The target was prebacteriocin from Pediococcus, or possibly one domain of it: MDKKQQEIFDLIDTAYKDPKIKQNPEISSFLLTYATELENNVEVKLVCIRISRKITYYLLAHHYVAPQALTTLYQGIAANAEKYWGLIYLY

The starting design was this 85-residue minibinder: ESDEFESEEEKENIIAMIMEILRLIAAFLSRDPDFFFDKDDDDGGEDFLDAMIRFLEDFLENFDVDEETKKMVKRLLEILRRLRR

The predicted pose of the binder on its target:
């Protein structure tokens, strides 16, 4: 697994192991899906796009309330997207 | 009354997530606007572009933010609406 894939996988794995996320089947289910895609060598850029959209939909549906581990994952994916694909955040 | 401290932390976390969504919108508009036009049937129902437009509209109506943030959001909303046609 290359360095980019490993970094994203580690972020997902960290969130997946969080007790509050383990108790949330909606979040656990989609995190497992995307971690499995990385293990199956799906392109890391595509996985980041998919999980970012999924987390965004979750936030919208739940009034922007989420376990801290999920929000940490969301921010970590955004930082890697900027680093590896040249996406620019507003200051 | 004692719940105000927990409510204040929850409000700060909510605002942080809203700002992250704003950052996501801005990042993809600057580099890859085709991200918003996913034709694949893997969506969760609502088109992502429409969801982001509604998010920005709700943000402007429901949150009292500084003028700089409000101006940025209005600009993003204008661009997304032009992409939708």
């Amino acid at each position: 697994m290359d360095k980019k894939q490993q970094e994203i996988f580690d972020l997902i794995d960290t969130a997946y192991k969080d007790p509050k996320i383990k108790q949330n089947p909606e979040i656990s289910s989609f995190l497992l899906t995307y971690a499995t895609e990385l293990e199956n060598n799906v392109e890391v850029k595509l996985v980041c796009i998919r999980i970012s959209r999924k987390i965004t939909y979750y936030l919208l549906a739940h009034h922007y309330v989420a376990p801290q581990a999920l929000t940490t994952l969301y921010q970590g994916i955004a930082a890697n997207a900027e680093k590896y694909w040249g996406l620019i955040y507003l200051y | 009354e004692s719940d105000e401290f927990e409510s204040e932390e929850e409000k700060e976390n909510i605002i942080a997530m809203i700002m992250e969504i704003l950052r996501l919108i801005a990042a993809f508009l600057s580099r890859d606007p085709d991200f918003f036009f996913d034709k694949d049937d893997d969506d969760g129902g609502e088109d992502f572009l429409d969801a982001m437009i509604r998010f920005l509209e709700d943000f402007l109506e429901n949150f009292d933010v500084d003028e700089e943030t409000k101006k940025m959001v209005k600009r993003l909303l204008e661009i997304l609406r032009r992409l939708r046609r």

The site was a largely helical surface of the target. The binder's first helix lay against target L59, T71, Y74 and the loop residues Y64 and V65, while its third helix covered target R53, T56, Y57 and L60. All the structures and binding outcomes here came from computation, and none was measured.

## Mutant 1

Provided F28Y/A51M/F55M was present, the binder's predicted hold on the target loosened sharply. Binder F28, in the first helix, had rested on target I49, and F55, in the third, on target L60 and Y64. Binder A51 had only grazed the surface. The mutant could not be placed reliably, so no single swap could be blamed.

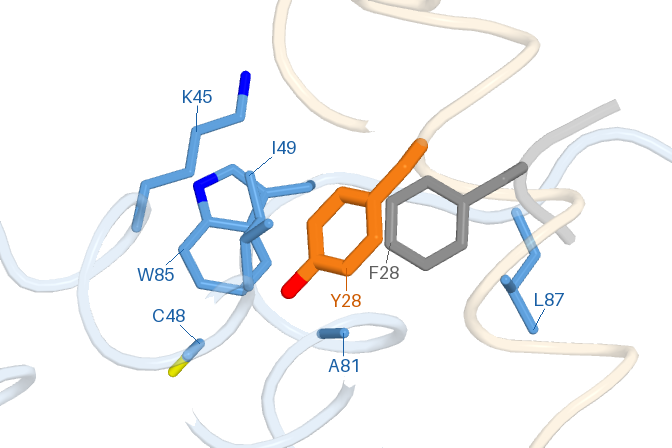
Binder swap F28Y near target K45, I49 and W85, with the old side chain gray, the new one orange and target residues blue. Here and below, any dashes link polar atoms that lie close in one sampled model; only those that persist from model to model count as bonds in the text.

## Mutant 2

With R31E/F35W/F48Y, the modelled hold tightened, and this became the best design so far. Binder E31, in the first helix, formed a salt bridge with target K45, a lysine that the old arginine would be expected to repel. Binder Y48 kept its packing on target R53, T56 and Y57 and hydrogen-bonded to T56. In the second helix, the new W35 lay on target E43 and L46, leaving I49 and R53. The whole binder also shifted, so the credit stayed shared.

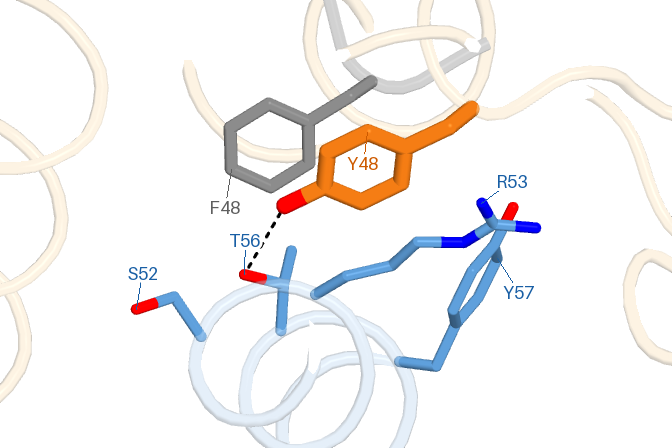
Binder swap F48Y beside target R53, T56 and Y57.

## Mutant 3

Assuming the binder acquired F5G/W35I/Y48F, the complex was predicted to be much less stable. Glycine removed the loop side chain that had covered target V65. Binder I35 met target I49, while F48 kept its packing but lost the hydrogen bond to target T56. The binder moved, and its N13 and I14 came away from target T71 and A66. Losing two large rings may have been costly.

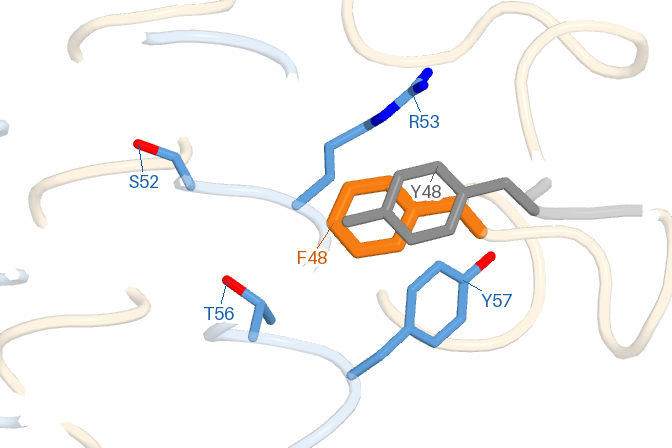
Binder swap Y48F beside target R53, T56 and Y57.

## Mutant 4

With E20F/D42S/M52Y in place, the binder badly underperformed the best design so far in the prediction. Binder E20 had lain on target Y74 and A78, close to the like charge of E82. Binder D42 and M52 had just brushed the target. Removing that possible repulsion did not secure a gain, and no trustworthy complex emerged.

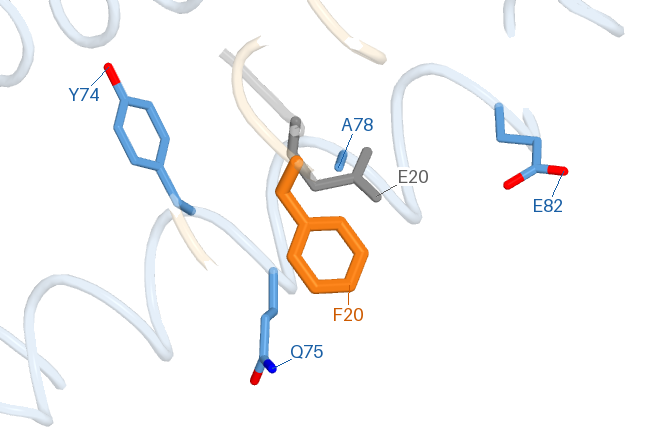
Binder swap E20F near target Y74, A78 and E82.

## Mutant 5

Given E31M/D43A/K74R, the mutant was expected to bind far more weakly than the best design so far. Binder E31 had paired with target K45, and the loop residue D43 with target R53 and Y57, whereas binder K74 had no lasting contact. The new binding position was uncertain, but neutral side chains could not have kept either salt bridge, a plausible reason for the drop.

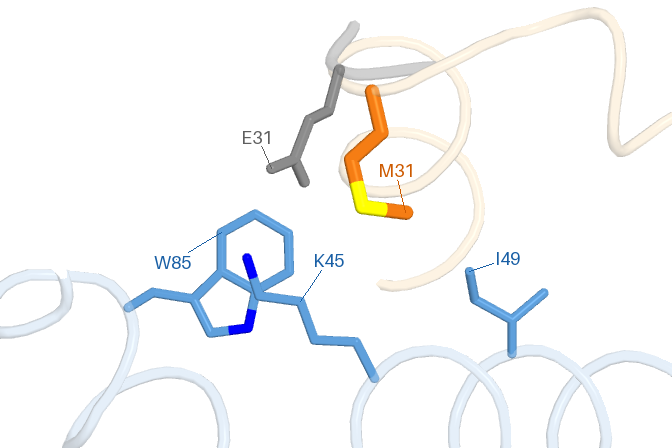
Binder swap E31M near target K45, I49 and W85, with the mutant laid onto the earlier pose.

## Mutant 6

Provided W35Q/D42E/D43E was present, the predicted hold loosened. Binder Q35 only skimmed the surface where tryptophan had packed, and E42 made no steady contact. The longer E43 of the binder traded its salt bridge to target R53 for one to K54. That new pairing apparently did not make up for what was lost.

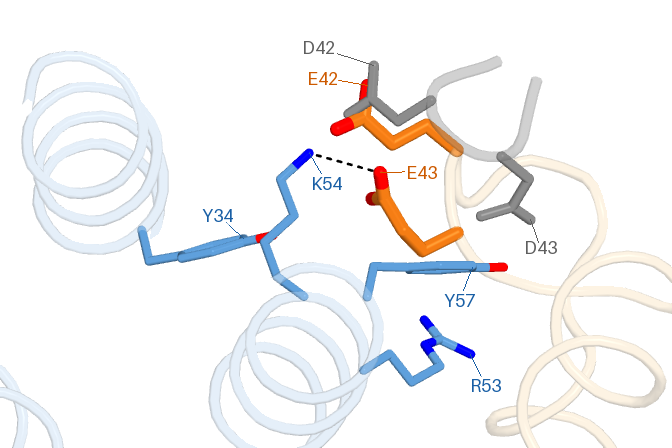
Binder swaps D42E/D43E near target R53, K54 and Y57, with the old binder laid onto the new pose.

## Mutant 7

With A27M/F28M/D43Y, the computed hold weakened. Binder M27 newly reached target K45, I49 and L87, while M28 kept I49 but gave up K45 and W85. Binder Y43 exchanged the salt bridge to target R53 for broad packing and a hydrogen bond to target E26. However, the binder shifted, and its I14 and M17 lost packing, which may have outweighed the additions.

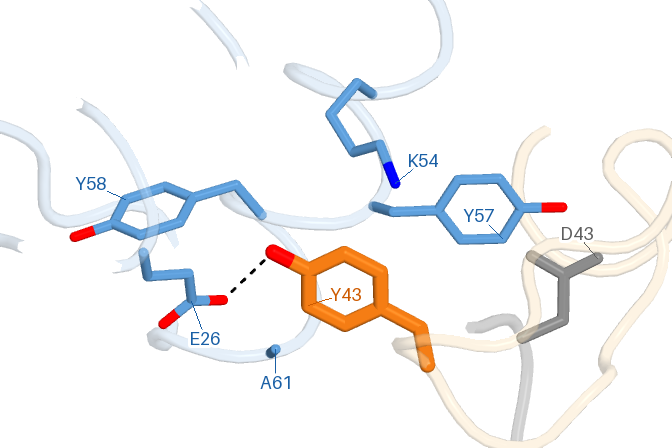
Binder swap D43Y among target E26, K54 and Y57, with the old binder laid onto the new pose.

## Mutant 8

Assuming the binder acquired D3G/E31D/Y48V, the modelled complex was far less stable, with no dependable arrangement. Binder D3 had made no steady contact, and D31 shortened the acid that had faced target K45. Valine at binder position 48 was probably too small to span target R53, T56 and Y57 as the ring had.

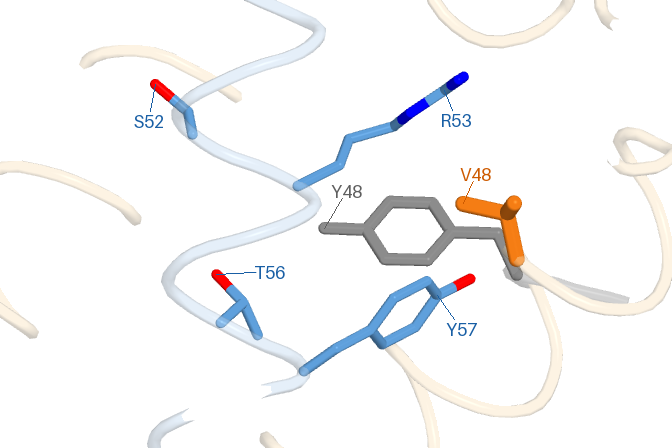
Binder swap Y48V beside target R53, T56 and Y57.

## Mutant 9

With F28Q/Y48F/I79R in place, the binder was predicted to outperform the best design so far, and it took over that role. Binder Q28 still touched target I49, though no longer K45 or W85, and R79 stayed clear of the target. Binder F48 kept its packing, and backbone hydrogen bonds now tied binder F48 and E46 to target Y57, and F55 to target Y64. Y48F had also appeared in the third mutant, so its worth could not be separated from its companions, but the hydroxyl looked dispensable.

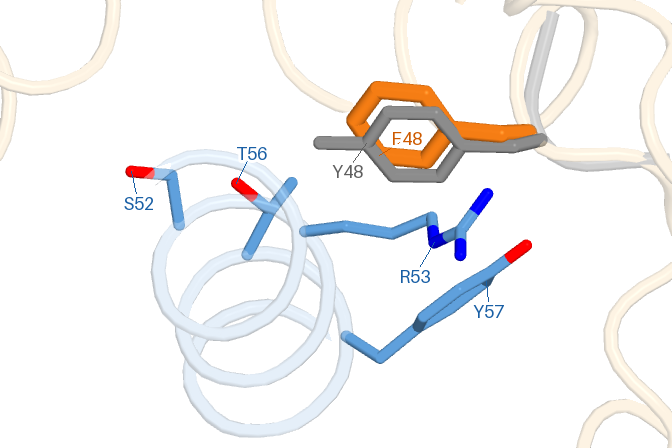
Binder swap Y48F beside target R53, T56 and Y57.

## Mutant 10

Given E20F alone, the mutant was expected to fall far short of the best design so far. The ring lay on target Y74 and A78, just as the glutamate had. Further away, binder D3, F5 and E10 lost their contacts with target H63, V65 and Q68. The local contacts did not explain the result, but this swap was enough to cause it.

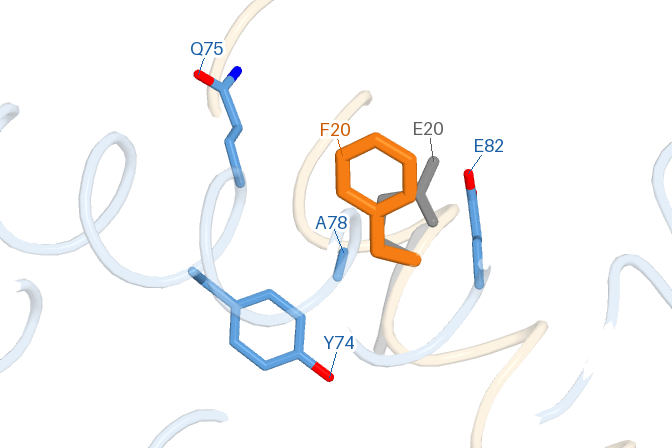
Binder swap E20F beside target Y74 and A78.

## Mutant 11

Provided I14Y/E31L/D42E was present, the predicted hold slackened greatly, and the binder found no convincing position. Binder I14 had nestled against target A66 and T71, where tyrosine may have been too bulky. Leucine could not replace the charge of binder E31 opposite target K45, and D42E lengthened an acid then paired with target K54.

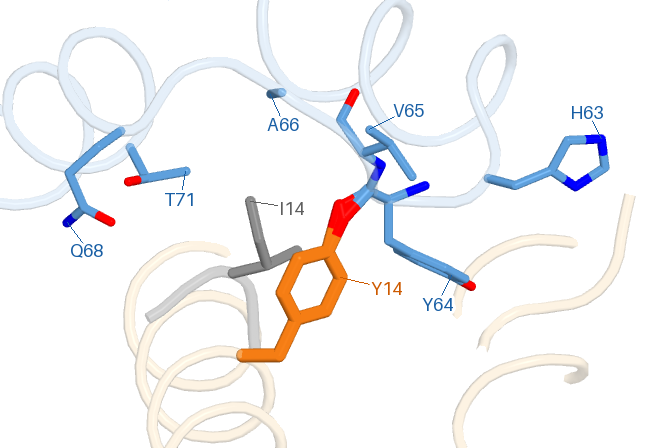
Binder swap I14Y near target A66, Q68 and T71.

## Mutant 12

With E20D/A26H/F63Y, the modelled hold became much looser. Binder E20 had packed on target Y74 and A78, A26 had grazed target Y89, and the loop residue F63 had leaned on target Y64. Aspartate kept the charge but offered less chain to pack with. Without a reliable structure, the cause remained open.

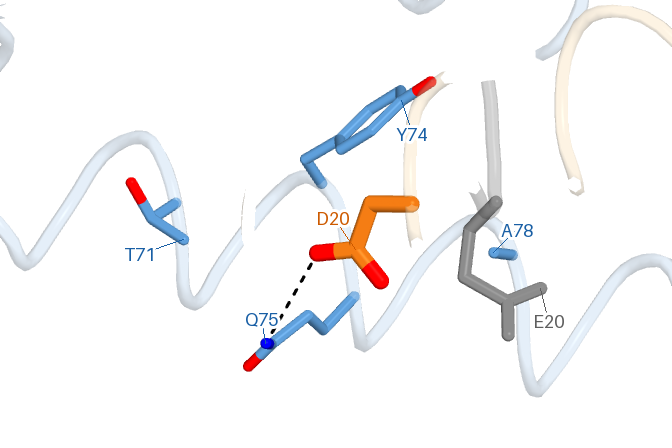
Binder swap E20D near target Y74 and A78.

## Mutant 13

Assuming the binder acquired Q28Y/E31D/D38A, the complex was computed to be much less stable. Binder Y28 covered target K45 as well as I49, D31 kept the salt bridge to K45, and the backbone of A38 hydrogen-bonded to target R53. These contacts hardly accounted for the drop, although binder I14 did leave target T71, and W35 left I49.

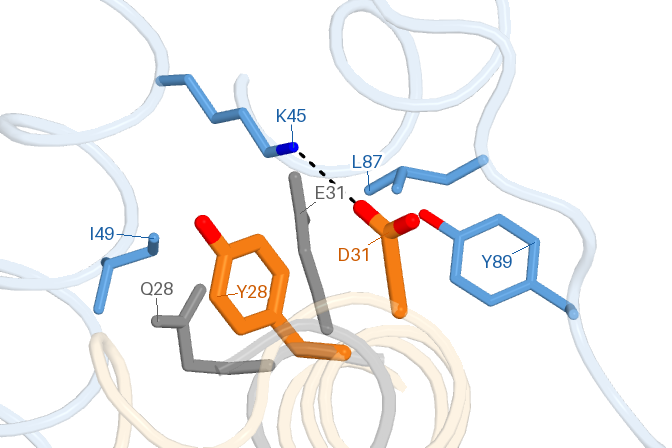
Binder swaps Q28Y/E31D near target K45 and I49.

## Mutant 14

With A26M/W35F/R54Q in place, the binder underperformed the best design so far in predicted binding. Binder M26 reached target Y91. But W35 had by now settled on target I49 and R53, and the smaller F35 kept only I49. In the third helix, binder Q54 largely lost the packing that arginine had made on target L60. Thinner coverage at both places was a possible cause.

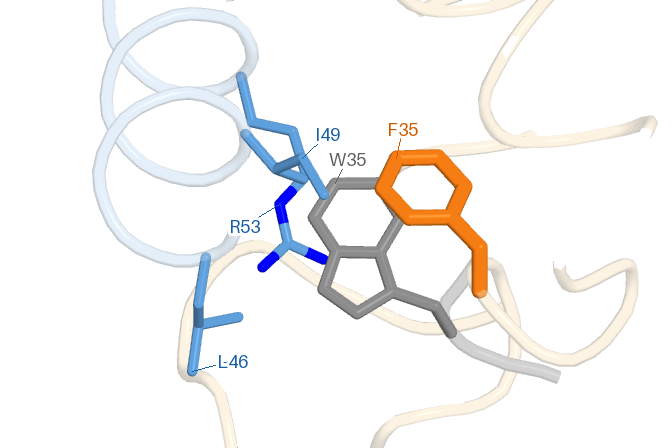
Binder swap W35F near target L46, I49 and R53.

## Mutant 15

Given D3W/R23T/F48L, the mutant was expected to bind far less well than the best design so far. Binder D3 had touched target H63, and R23 target L90. Leucine removed the flat ring that binder F48 had laid across target R53, T56 and Y57. As with valine, no credible complex emerged, hinting that this spot preferred an aromatic.

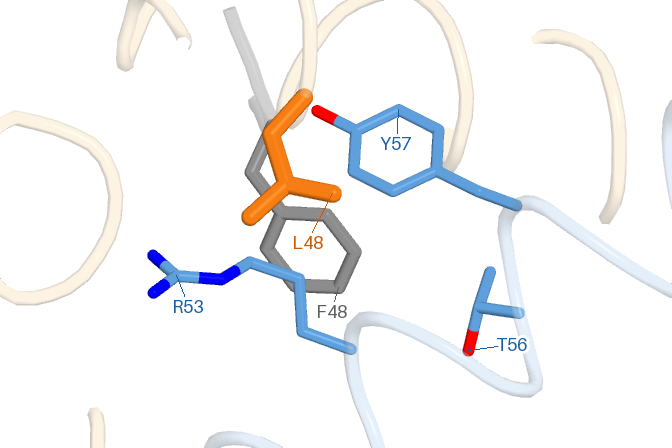
Binder swap F48L beside target R53, T56 and Y57, with the mutant laid onto the earlier pose.

## Mutant 16

Provided I14A was present, the predicted hold loosened sharply. Isoleucine had packed on target A66 and T71, whereas alanine touched only Y64. Along the same helix, binder E10, I21 and L24 also lost contacts. As a lone swap, this suggested that the branched side chain helped seat the first helix.

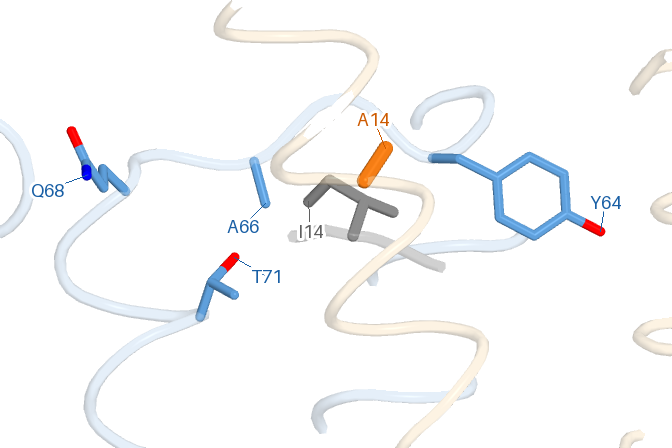
Binder swap I14A near target Y64, A66 and T71.

## Mutant 17

With I21M, the modelled hold tightened, giving a new best design so far. Isoleucine had touched target I55 and Y74, and methionine kept both while adding S52 and T56. Its longer, flexible chain probably filled the space between the target's helices better. This lone swap gained even though binder L24 left target I49 and D58 lost a hydrogen bond to target Y64.

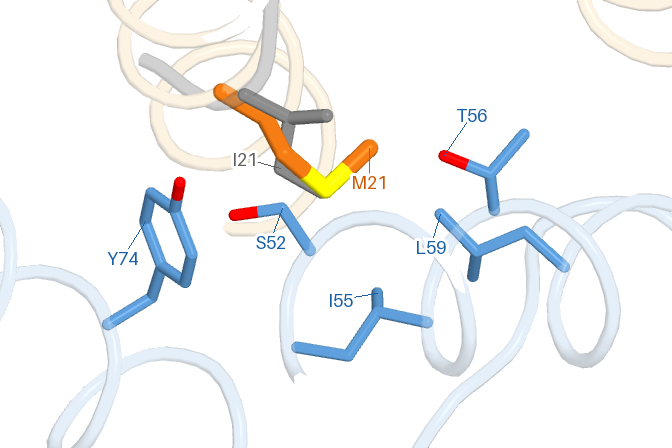
Binder swap I21M among target S52, I55, T56 and Y74.

## What the target favored

The best design overall carried I21M/F28Q/R31E/F35W/I79R, with position 48 back at phenylalanine. It was predicted to bind far better than the start, through a confidently modelled interface.

Its sequence was: ESDEFESEEEKENIIAMIMEMLRLIAAQLSEDPDWFFDKDDDDGGEDFLDAMIRFLEDFLENFDVDEETKKMVKRLLERLRRLRR

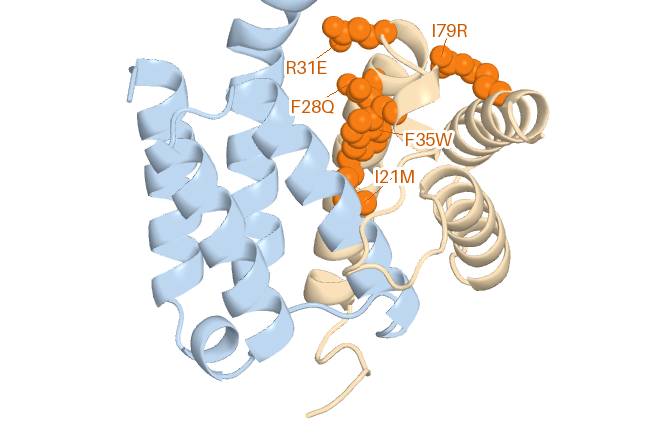
The final complex, with the target pale blue, the binder pale orange and side chains that differ from the start as orange spheres.

The predictions favored a hydrophobic stripe on the binder's first helix: isoleucine at 14 against target A66 and T71, and methionine at 21 reaching target S52, I55, T56 and Y74, with binder M17 and I18 between them. In the third helix, binder F55 covered target L60 and Y64, and position 48 did best with an aromatic ring over target R53, T56 and Y57. The modelled binding also favored binder E31 opposite target K45 and W35 over target I49 and R53, although these, like the ring at 48, were only tested alongside other swaps.

The clearest things to avoid on the binder were alanine at 14 and phenylalanine at 20, where glutamate was preferred. With less certainty, the predictions also disfavored tyrosine at 14 or 28, valine or leucine at 48, and any of the replacements tried for E31, W35 or D43. Extra contacts at the edge of the site brought no predicted gain when packing elsewhere slipped.